The starting design is an antibody Fv modeled against an HTH HARE-type domain-containing protein from a Deltaproteobacteria bacterium. Its VH lies along the target's C-terminal end, and both chains reach the first helix and the loop that follows it.

Target: MSIVVDILSAAEEPLHISEVIRRAGEQYNVTLDRESVVSAMIKRLKKGSTFVRTAPNTFCLKGKEG

Starting design: VH: EVQLVQSGAEVKKPGESLKISCKGSGYTSTYNLFGWVRQMPGKGLEWMGVILINYNLIRYSPSFQGQVTISADKSISTAYLQWSSLKASDTAMYYCARQLGWGAPGGGGNGFSVWGKGTTVTVSS VL: QSVLTQPPSASGTPGQRVTISCSGSSSNIGSNYVYWYQQLPGTAPKLFIYRNNQRPSGVPDRFSGSKSGTSASLAISGLRSEDEADYYCAARVGGSPIYVFGTGTKVTVL

The predicted pose of the binder on its target:
């Protein structure tokens, strides 16, 4: 999860989950499982923490969107 | 208004410890990315590291990893920079800076749009 | 420590256009947005350009930025005496939240 926070903190826009996974592989040499990552992100999002969804499968850090 | 208030100037001897602070106010977003920047006398700016206070996520620039400690107290919106044993080469101006997020008035993107006035640290025997 | 390379100085007379180059690599400028900071003597840096070519509120439109490949440029048109300062480019390295600054350029108004 810290890799996902790093990627979203570095992004200049909300990222689709496919792009998060691509950057994790390219920049951190980590293979993220899409279903596992989305499930974990949604769990935090439902508690009102860490992430917000801006479009289908598209996320940013909470508070960054304005 | 968004402000960063840094702690006062420090005069220290080599080997002493030091913790300096940067307190933020005037912005209510949960996105609180603070950065620390060193400027040695007569030299340019050097990025030391960043902290996302509300997520306790800390990242150091490679040359500062293991040389300083970045921390925060989110209850008072304060970031810290700390040395366990100062060296003469730590003599510099230390700025804190803050990203406000994309929704902040005036823009800025992922730029650091708010800066403290700096804390001068002098380390001499 | 990685740095972005800038000329140490640039100068012009009032009203002239001055440009400042910033040279990096594929891992920093080539992959990431470029930011520019102005530092007036004895003061903290101030964000002047973000996302390559955008100005924060309050920055005069005579300041403009551009990026091509692994290089970036800051232009100051209509140079004024208050523009005499140090200017630093900055960019992230890779996809991490790690930034690097340029070496800095002192602009002198003749």
């Amino acid at each position: 999860m810290s890799i996902v926070v790093d990627i979203l903190s570095a992004a200049e826009e909300p990222l689709h989950i496919s792009e998060v996974i691509r950057r994790a592989g390219e920049q951190y040499n980590v293979t993220l499982d899409r279903e596992s990552v989305v499930s974990a992100m949604i769990k935090r999002l439902k508690k009102g923490s860490t992430f917000v969804r801006t479009a289908p499968n598209t996320f940013c850090l909470k508070g960054k969107e304005g | 208004e968004v402000q960063l208030v840094q702690s006062g100037a420090e005069v220290k001897k080599p080997g002493e410890s030091l913790k300096i602070s940067c307190k933020g106010s005037g912005y209510t977003s949960t996105y609180n990315l603070f950065g620390w920047v060193r400027q040695m006398p007569g030299k340019g700016l050097e990025w030391m590291g960043v902290i996302l206070i509300n997520y306790n996520l800390i990242r150091y620039s490679p040359s500062f990893q293991g040389q300083v400690t970045i921390s925060a107290d989110k209850s008072i919106s304060t970031a810290y920079l700390q040395w366990s044993s100062l060296k003469a080469s730590d003599t510099a101006m230390y700025y804190c800076a803050r990203q406000l997020g994309w929704g902040a008035p005036g823009g800025g993107g992922n730029g650091f749009s708010v800066w403290g006035k700096g804390t001068t640290v002098t380390v001499s025997s | 420590q990685s740095v972005l390379t800038q000329p140490p100085s640039a100068s012009g007379t009032p009203g002239q256009r001055v440009t400042i180059s910033c040279s990096g690599s594929s891992s920093n400028i080539g992959s990431n947005y470029v930011y520019w900071y102005q530092q007036l003597p004895g003061t903290a840096p101030k964000l002047f350009i973000y996302r390559n070519n955008q100005r924060p509120s309050g920055v005069p439109d005579r300041f403009s930025g551009s990026k091509s490949g692994t290089s970036a440029s800051l232009a100051i048109s209509g140079l004024r005496s208050e523009d005499e300062a140090d200017y630093y480019c900055a960019a992230r390295v890779g996809g991490s939240p790690i930034y690097v600054f340029g070496t800095g350029t002192k602009v002198t108004v003749l």

Every structure and binding effect described here comes from prediction, not from laboratory testing. Numbering is sequential along each chain. Antibody residues are marked VH or VL, and their contact partners always belong to the target.

VH S29, T30 and Y31 meet the target's L61–K64 stretch, VH W102 rests against E12–P14, C60 and K64, and VH R59 forms a salt bridge with D6. VH N110 and VL Y33, Y35 and R51 surround E12. This design is the initial reference, and each candidate is compared with the best design so far.

Per the model, VH T30D with Y31L probably impairs recognition of the target. In the reference, the threonine hydrogen-bonds to the K62 backbone and the tyrosine lies against L61, G63 and K64. The candidate cannot be placed reliably, so harm from the added charge or the lost ring remains conjecture.

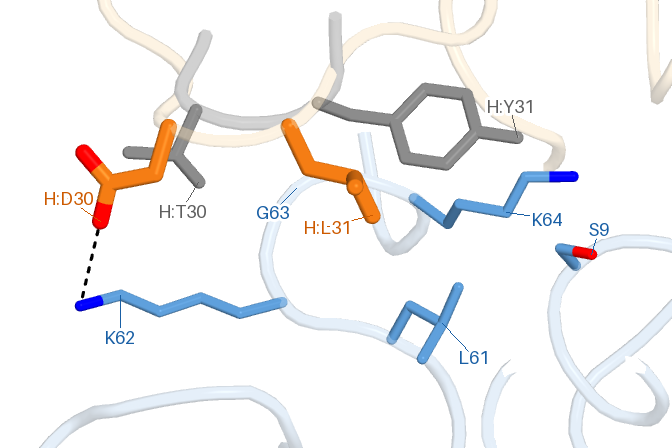
VH T30D and Y31L beside target L61–K64, with old side chains in gray, new ones in orange and target residues in blue. Each close-up shows one of several predicted models, with close polar atoms joined by dashes; the text follows the consensus of the predictions, so the two can differ.

The mutant carrying VH L57F, VH G109S and VL S96M has diminished predicted binding. Originally the leucine touches V5, the glycine grazes E12, and the serine skims A10 and Y28. All the replacements are larger, which could crowd the interface, but no dependable pose emerges to show it.

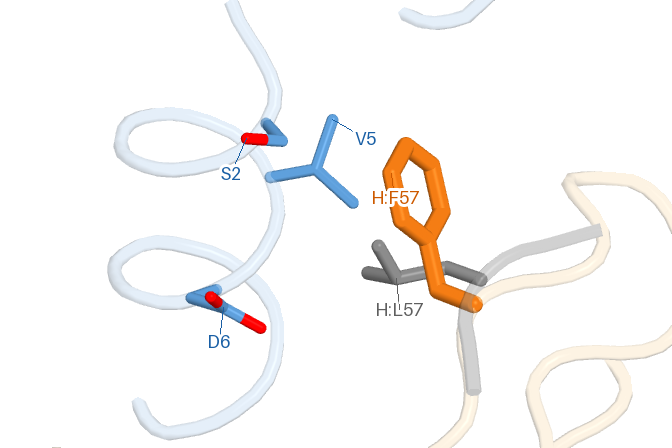
VH L57F near target S2, V5 and D6.

Combining VH T30Q, L57F and G109S is predicted to be unfavorable for binding. The pose is again uncertain. L57F and G109S recur from the previous candidate, casting suspicion on that pair without separating them.

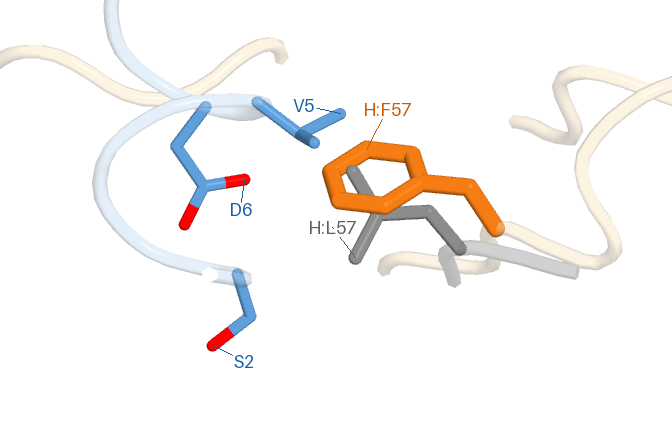
VH L57F, from the candidate containing T30Q, with target V5 and D6.

What is modeled next is VH W102F with VL G95N, and it appears to enhance binding. Phenylalanine keeps the tryptophan's contacts, including the backbone-to-backbone hydrogen bond with K64, so the smaller ring seems sufficient. Where glycine only brushed the target, asparagine hydrogen-bonds to R23 and E26 on the second helix. VH G103 gains a backbone bond to E65, while VH N110 loses several bonds. Both mutations enter the reference.

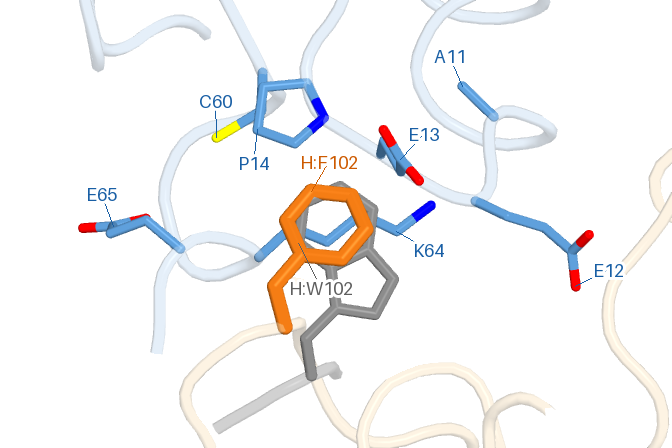
VH W102F among target E12, E13, P14, C60 and K64.

VH R59M with VL N95Q and S96M probably weakens recognition, according to the model. Uncharged methionine gives up the arginine's salt bridge to D6 and hydrogen bond to Y28. Glutamine retains the bond to R23 but not to E26. Its new contact with Q27, and that of VL M96 with Y28, apparently do not compensate.

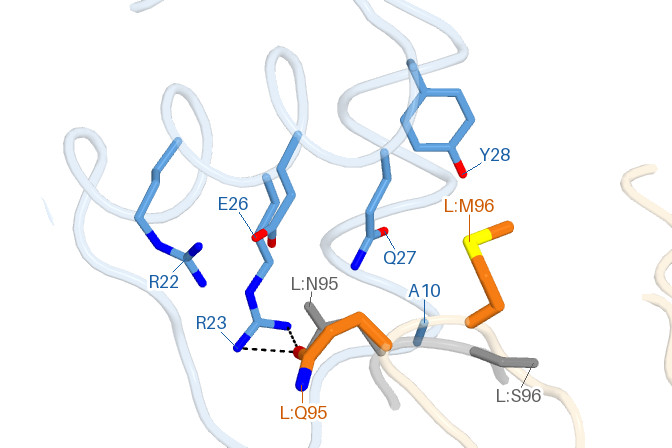
VL N95Q and S96M facing target R23, E26, Q27 and Y28.

In the VL R51Y and P97Y mutant, predicted binding is greatly diminished. The arginine had bonded to the E12 backbone and the proline had rested against A10. Bulky rings may fit poorly here, although the model finds no trustworthy arrangement to inspect.

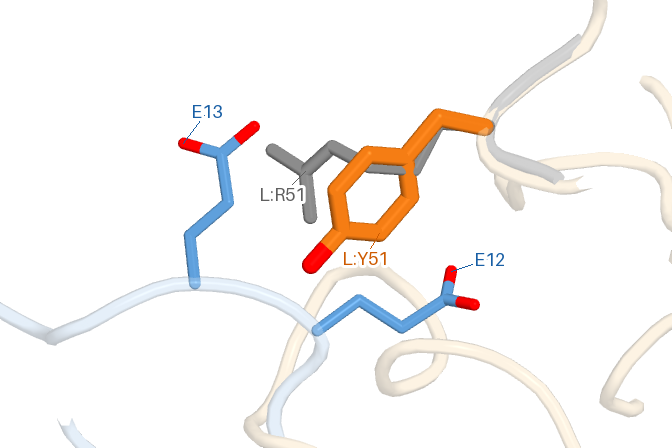
VL R51Y near target E12 and E13, with the variant laid onto the reference pose.

VH Y31F together with VL Y33N and P97N is computed to be favorable for binding. Phenylalanine loses the hydrogen bond to K64 but keeps the ring contacts and adds S9. VL N33 gives up E13 and bonds to E12 through its side chain, while VL N97 preserves the A10 contact and bonds to S9. Small amides plausibly suit these polar partners. VH N110 regains its bonds to the A10 and A11 backbone, though VL N95 loses its bond to R23. The mutations share the credit and are all carried forward.

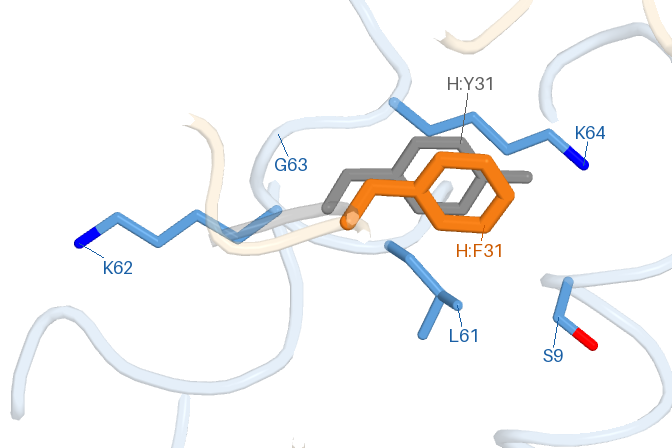
VH Y31F against target S9, L61, G63 and K64.

Modeling VH S29Y with F31W suggests severely impaired binding. Tyrosine loses the serine's hydrogen bond to the G63 backbone, and tryptophan reaches only the partners phenylalanine already had. VH T30 shifts its bond from K62 to G63, VH L57 leaves V5, and VH F102 leaves C60, suggesting that the added bulk displaces neighboring loops.

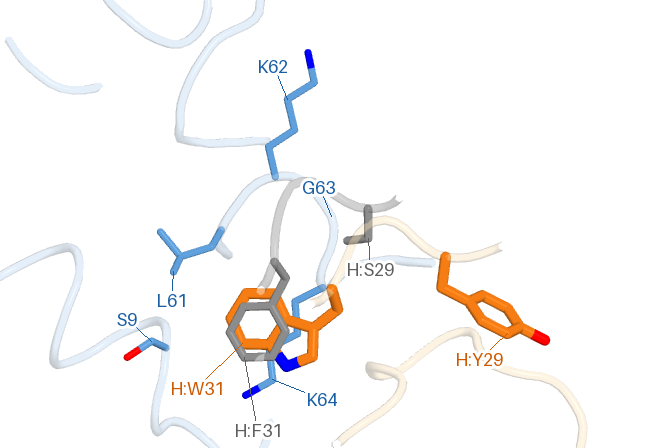
VH S29Y and F31W alongside target S9 and L61–K64.

Per the model, VH F31Y with Y55F probably impairs recognition. The restored hydroxyl at VH 31 hydrogen-bonds to S9, and the ring at VH 55 still touches V5 and T50. These local contacts do not explain the decline. Elsewhere, VL R51 loses its salt bridge to E12 and VH L57 its contact with D6.

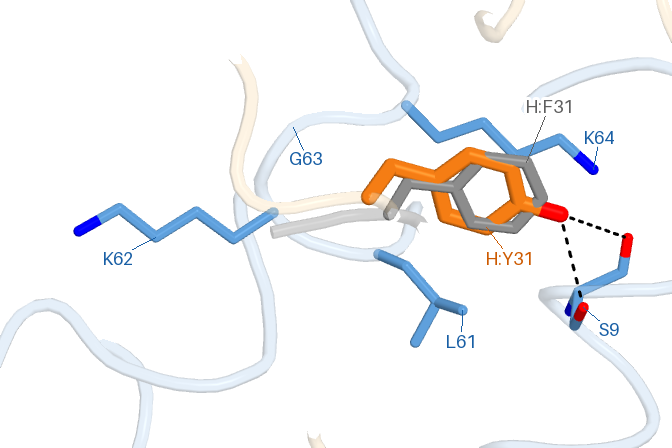
VH F31Y near target S9, L61 and K64.

The mutant with VH N110Y, VL N33I and VL R51T shows diminished computed binding. Tyrosine lies against E12, E13 and K64 but forfeits the asparagine's hydrogen bonds. Isoleucine can bond to E12 only through its backbone, and threonine loses the arginine's hold on E12 altogether. Stripping polar partners from this acidic loop is a likely cost.

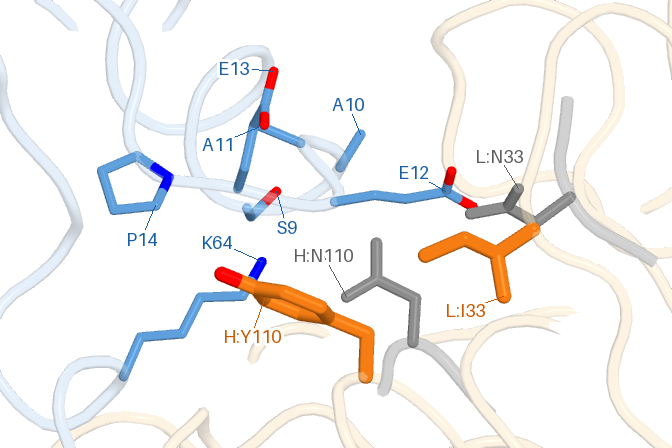
VH N110Y and VL N33I around target A10–E13 and K64.

VH R59L with VL N33G is expected to be unfavorable for binding. Leucine cannot make the D6 salt bridge, and glycine has no side chain to offer E12. Both positions disengage, and VL R51 loses its bond to the E12 backbone.

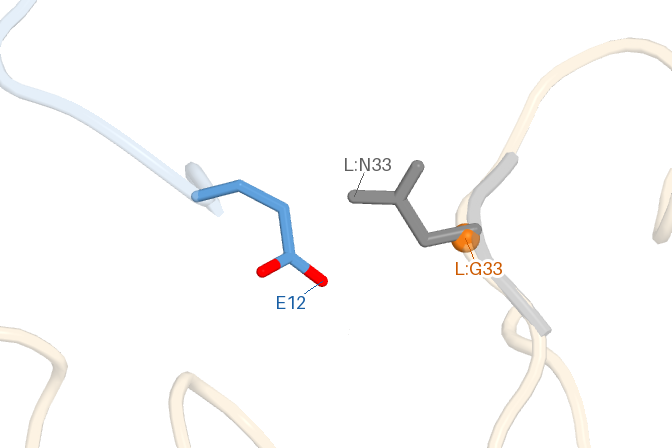
VL N33G beside target E12.

The next model contains VH Y27G, VH Y55N and VL S96N, and it appears to bind less well. VH 55 trades ring contacts with V5 and T50 for a hydrogen bond to T50, perhaps a poor exchange beside a nonpolar valine. VH 27 loses a light touch on G63 and G66, while VL 96 stays peripheral. VL N95 gains bonds to Q27 and Y28, but VH T30 releases K62.

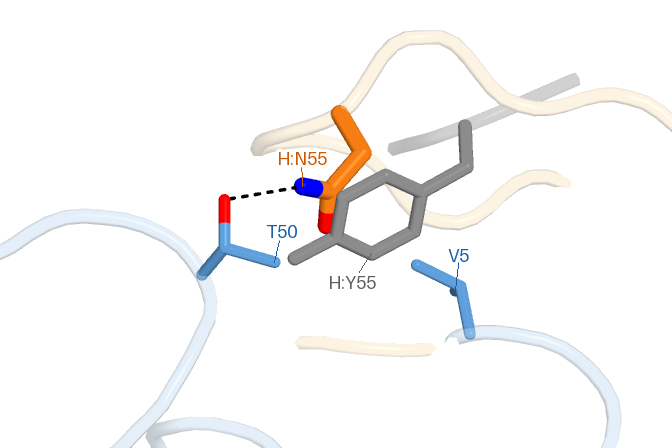
VH Y55N with target V5 and T50.

By the model's account, VH S29V with VL N33T and S96D probably reduces recognition. Threonine keeps a hydrogen bond to E12, and aspartate, like the serine before it, only skims A10 and Q27. Valine has no hydroxyl and loses the G63 bond, as tyrosine did, which points to a preference for a small polar side chain. Contacts from VH F102, G103 and N110 also lapse.

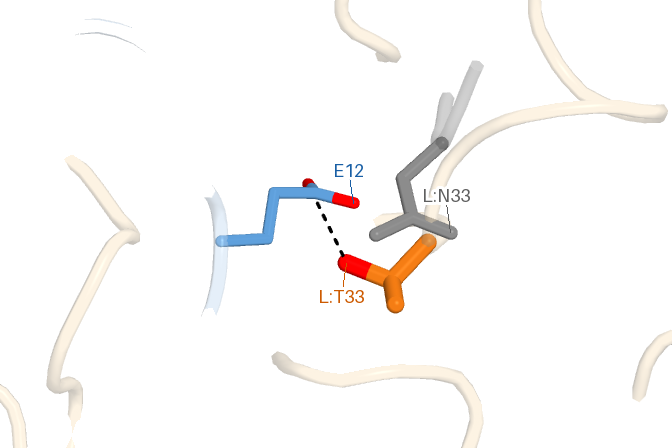
VL N33T next to target E12.

For the VH F102V and VL Y35N mutant, predicted binding is diminished. Valine retains E12 and K64 but no longer reaches E13, P14 or C60. Asparagine loses the tyrosine's hydrogen bond and contact with E12. Both replacements seem too short for their sites.

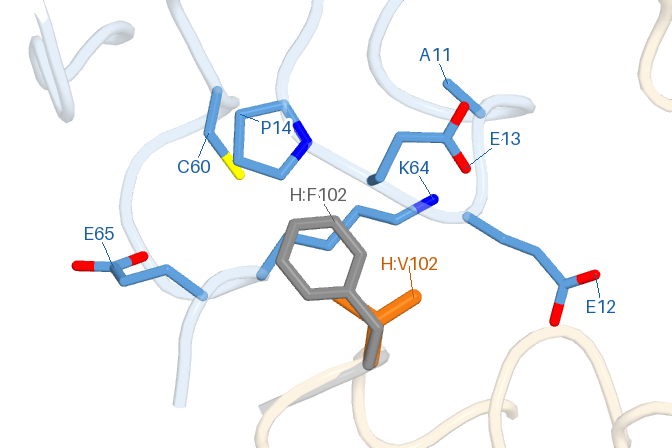
VH F102V amid target E12–P14, C60 and K64.

VL R92K with N95E is predicted to be favorable for binding. Lysine keeps the bond to the A10 backbone, sheds the arginine's proximity to the like-charged R23, and forms a salt bridge with E12, while VL R51 loses its own. Glutamate exchanges the E26 hydrogen bond for salt bridges to R22 and R23 and a backbone bond to Q27. Better charge matching plausibly outweighs its closeness to the acidic E19. Both mutations are kept.

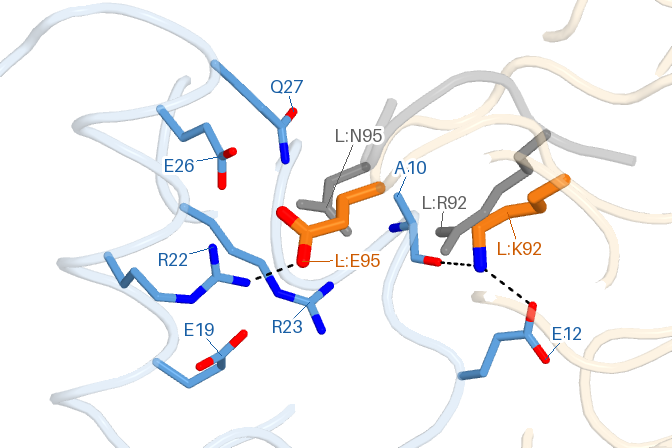
VL R92K and N95E with target A10, E12, E19, R22 and R23.

This candidate is the best overall, carrying VH Y31F and W102F and VL Y33N, R92K, G95E and P97N. Its predicted binding is far better than the starting design's, with moderate confidence in the modeled interface.

Final design: VH: EVQLVQSGAEVKKPGESLKISCKGSGYTSTFNLFGWVRQMPGKGLEWMGVILINYNLIRYSPSFQGQVTISADKSISTAYLQWSSLKASDTAMYYCARQLGFGAPGGGGNGFSVWGKGTTVTVSS VL: QSVLTQPPSASGTPGQRVTISCSGSSSNIGSNNVYWYQQLPGTAPKLFIYRNNQRPSGVPDRFSGSKSGTSASLAISGLRSEDEADYYCAAKVGESNIYVFGTGTKVTVL

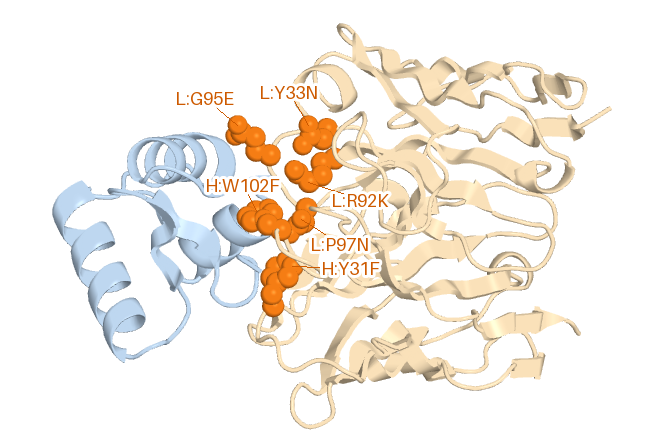
The final complex, with the target in pale blue, the binder in pale orange and side chains that differ from the start as orange spheres.

Because mutations were always tried in groups, individual preferences are inferences. The predictions favor matching the target's charges with arginine at VH 59 for D6, lysine at VL 92 for E12, and glutamate at VL 95 for R22 and R23. They favor hydrogen-bonding side chains along S9–E12, supplied by asparagines at VH 110, VL 33 and VL 97 and tyrosine at VL 35, with VL R51 retained. Phenylalanines at VH 31 and 102 cover the L61–K64 and P14/C60 surfaces, VH Y55 and L57 cover V5, and the small hydroxyl side chains of VH S29 and T30 hold the G63 and K62 backbone. The predictions disfavor added bulk at VH 29, 31 and 57, loss of the rings at VH 31, 55 and 102, and removal of the polar partners of D6 and E12.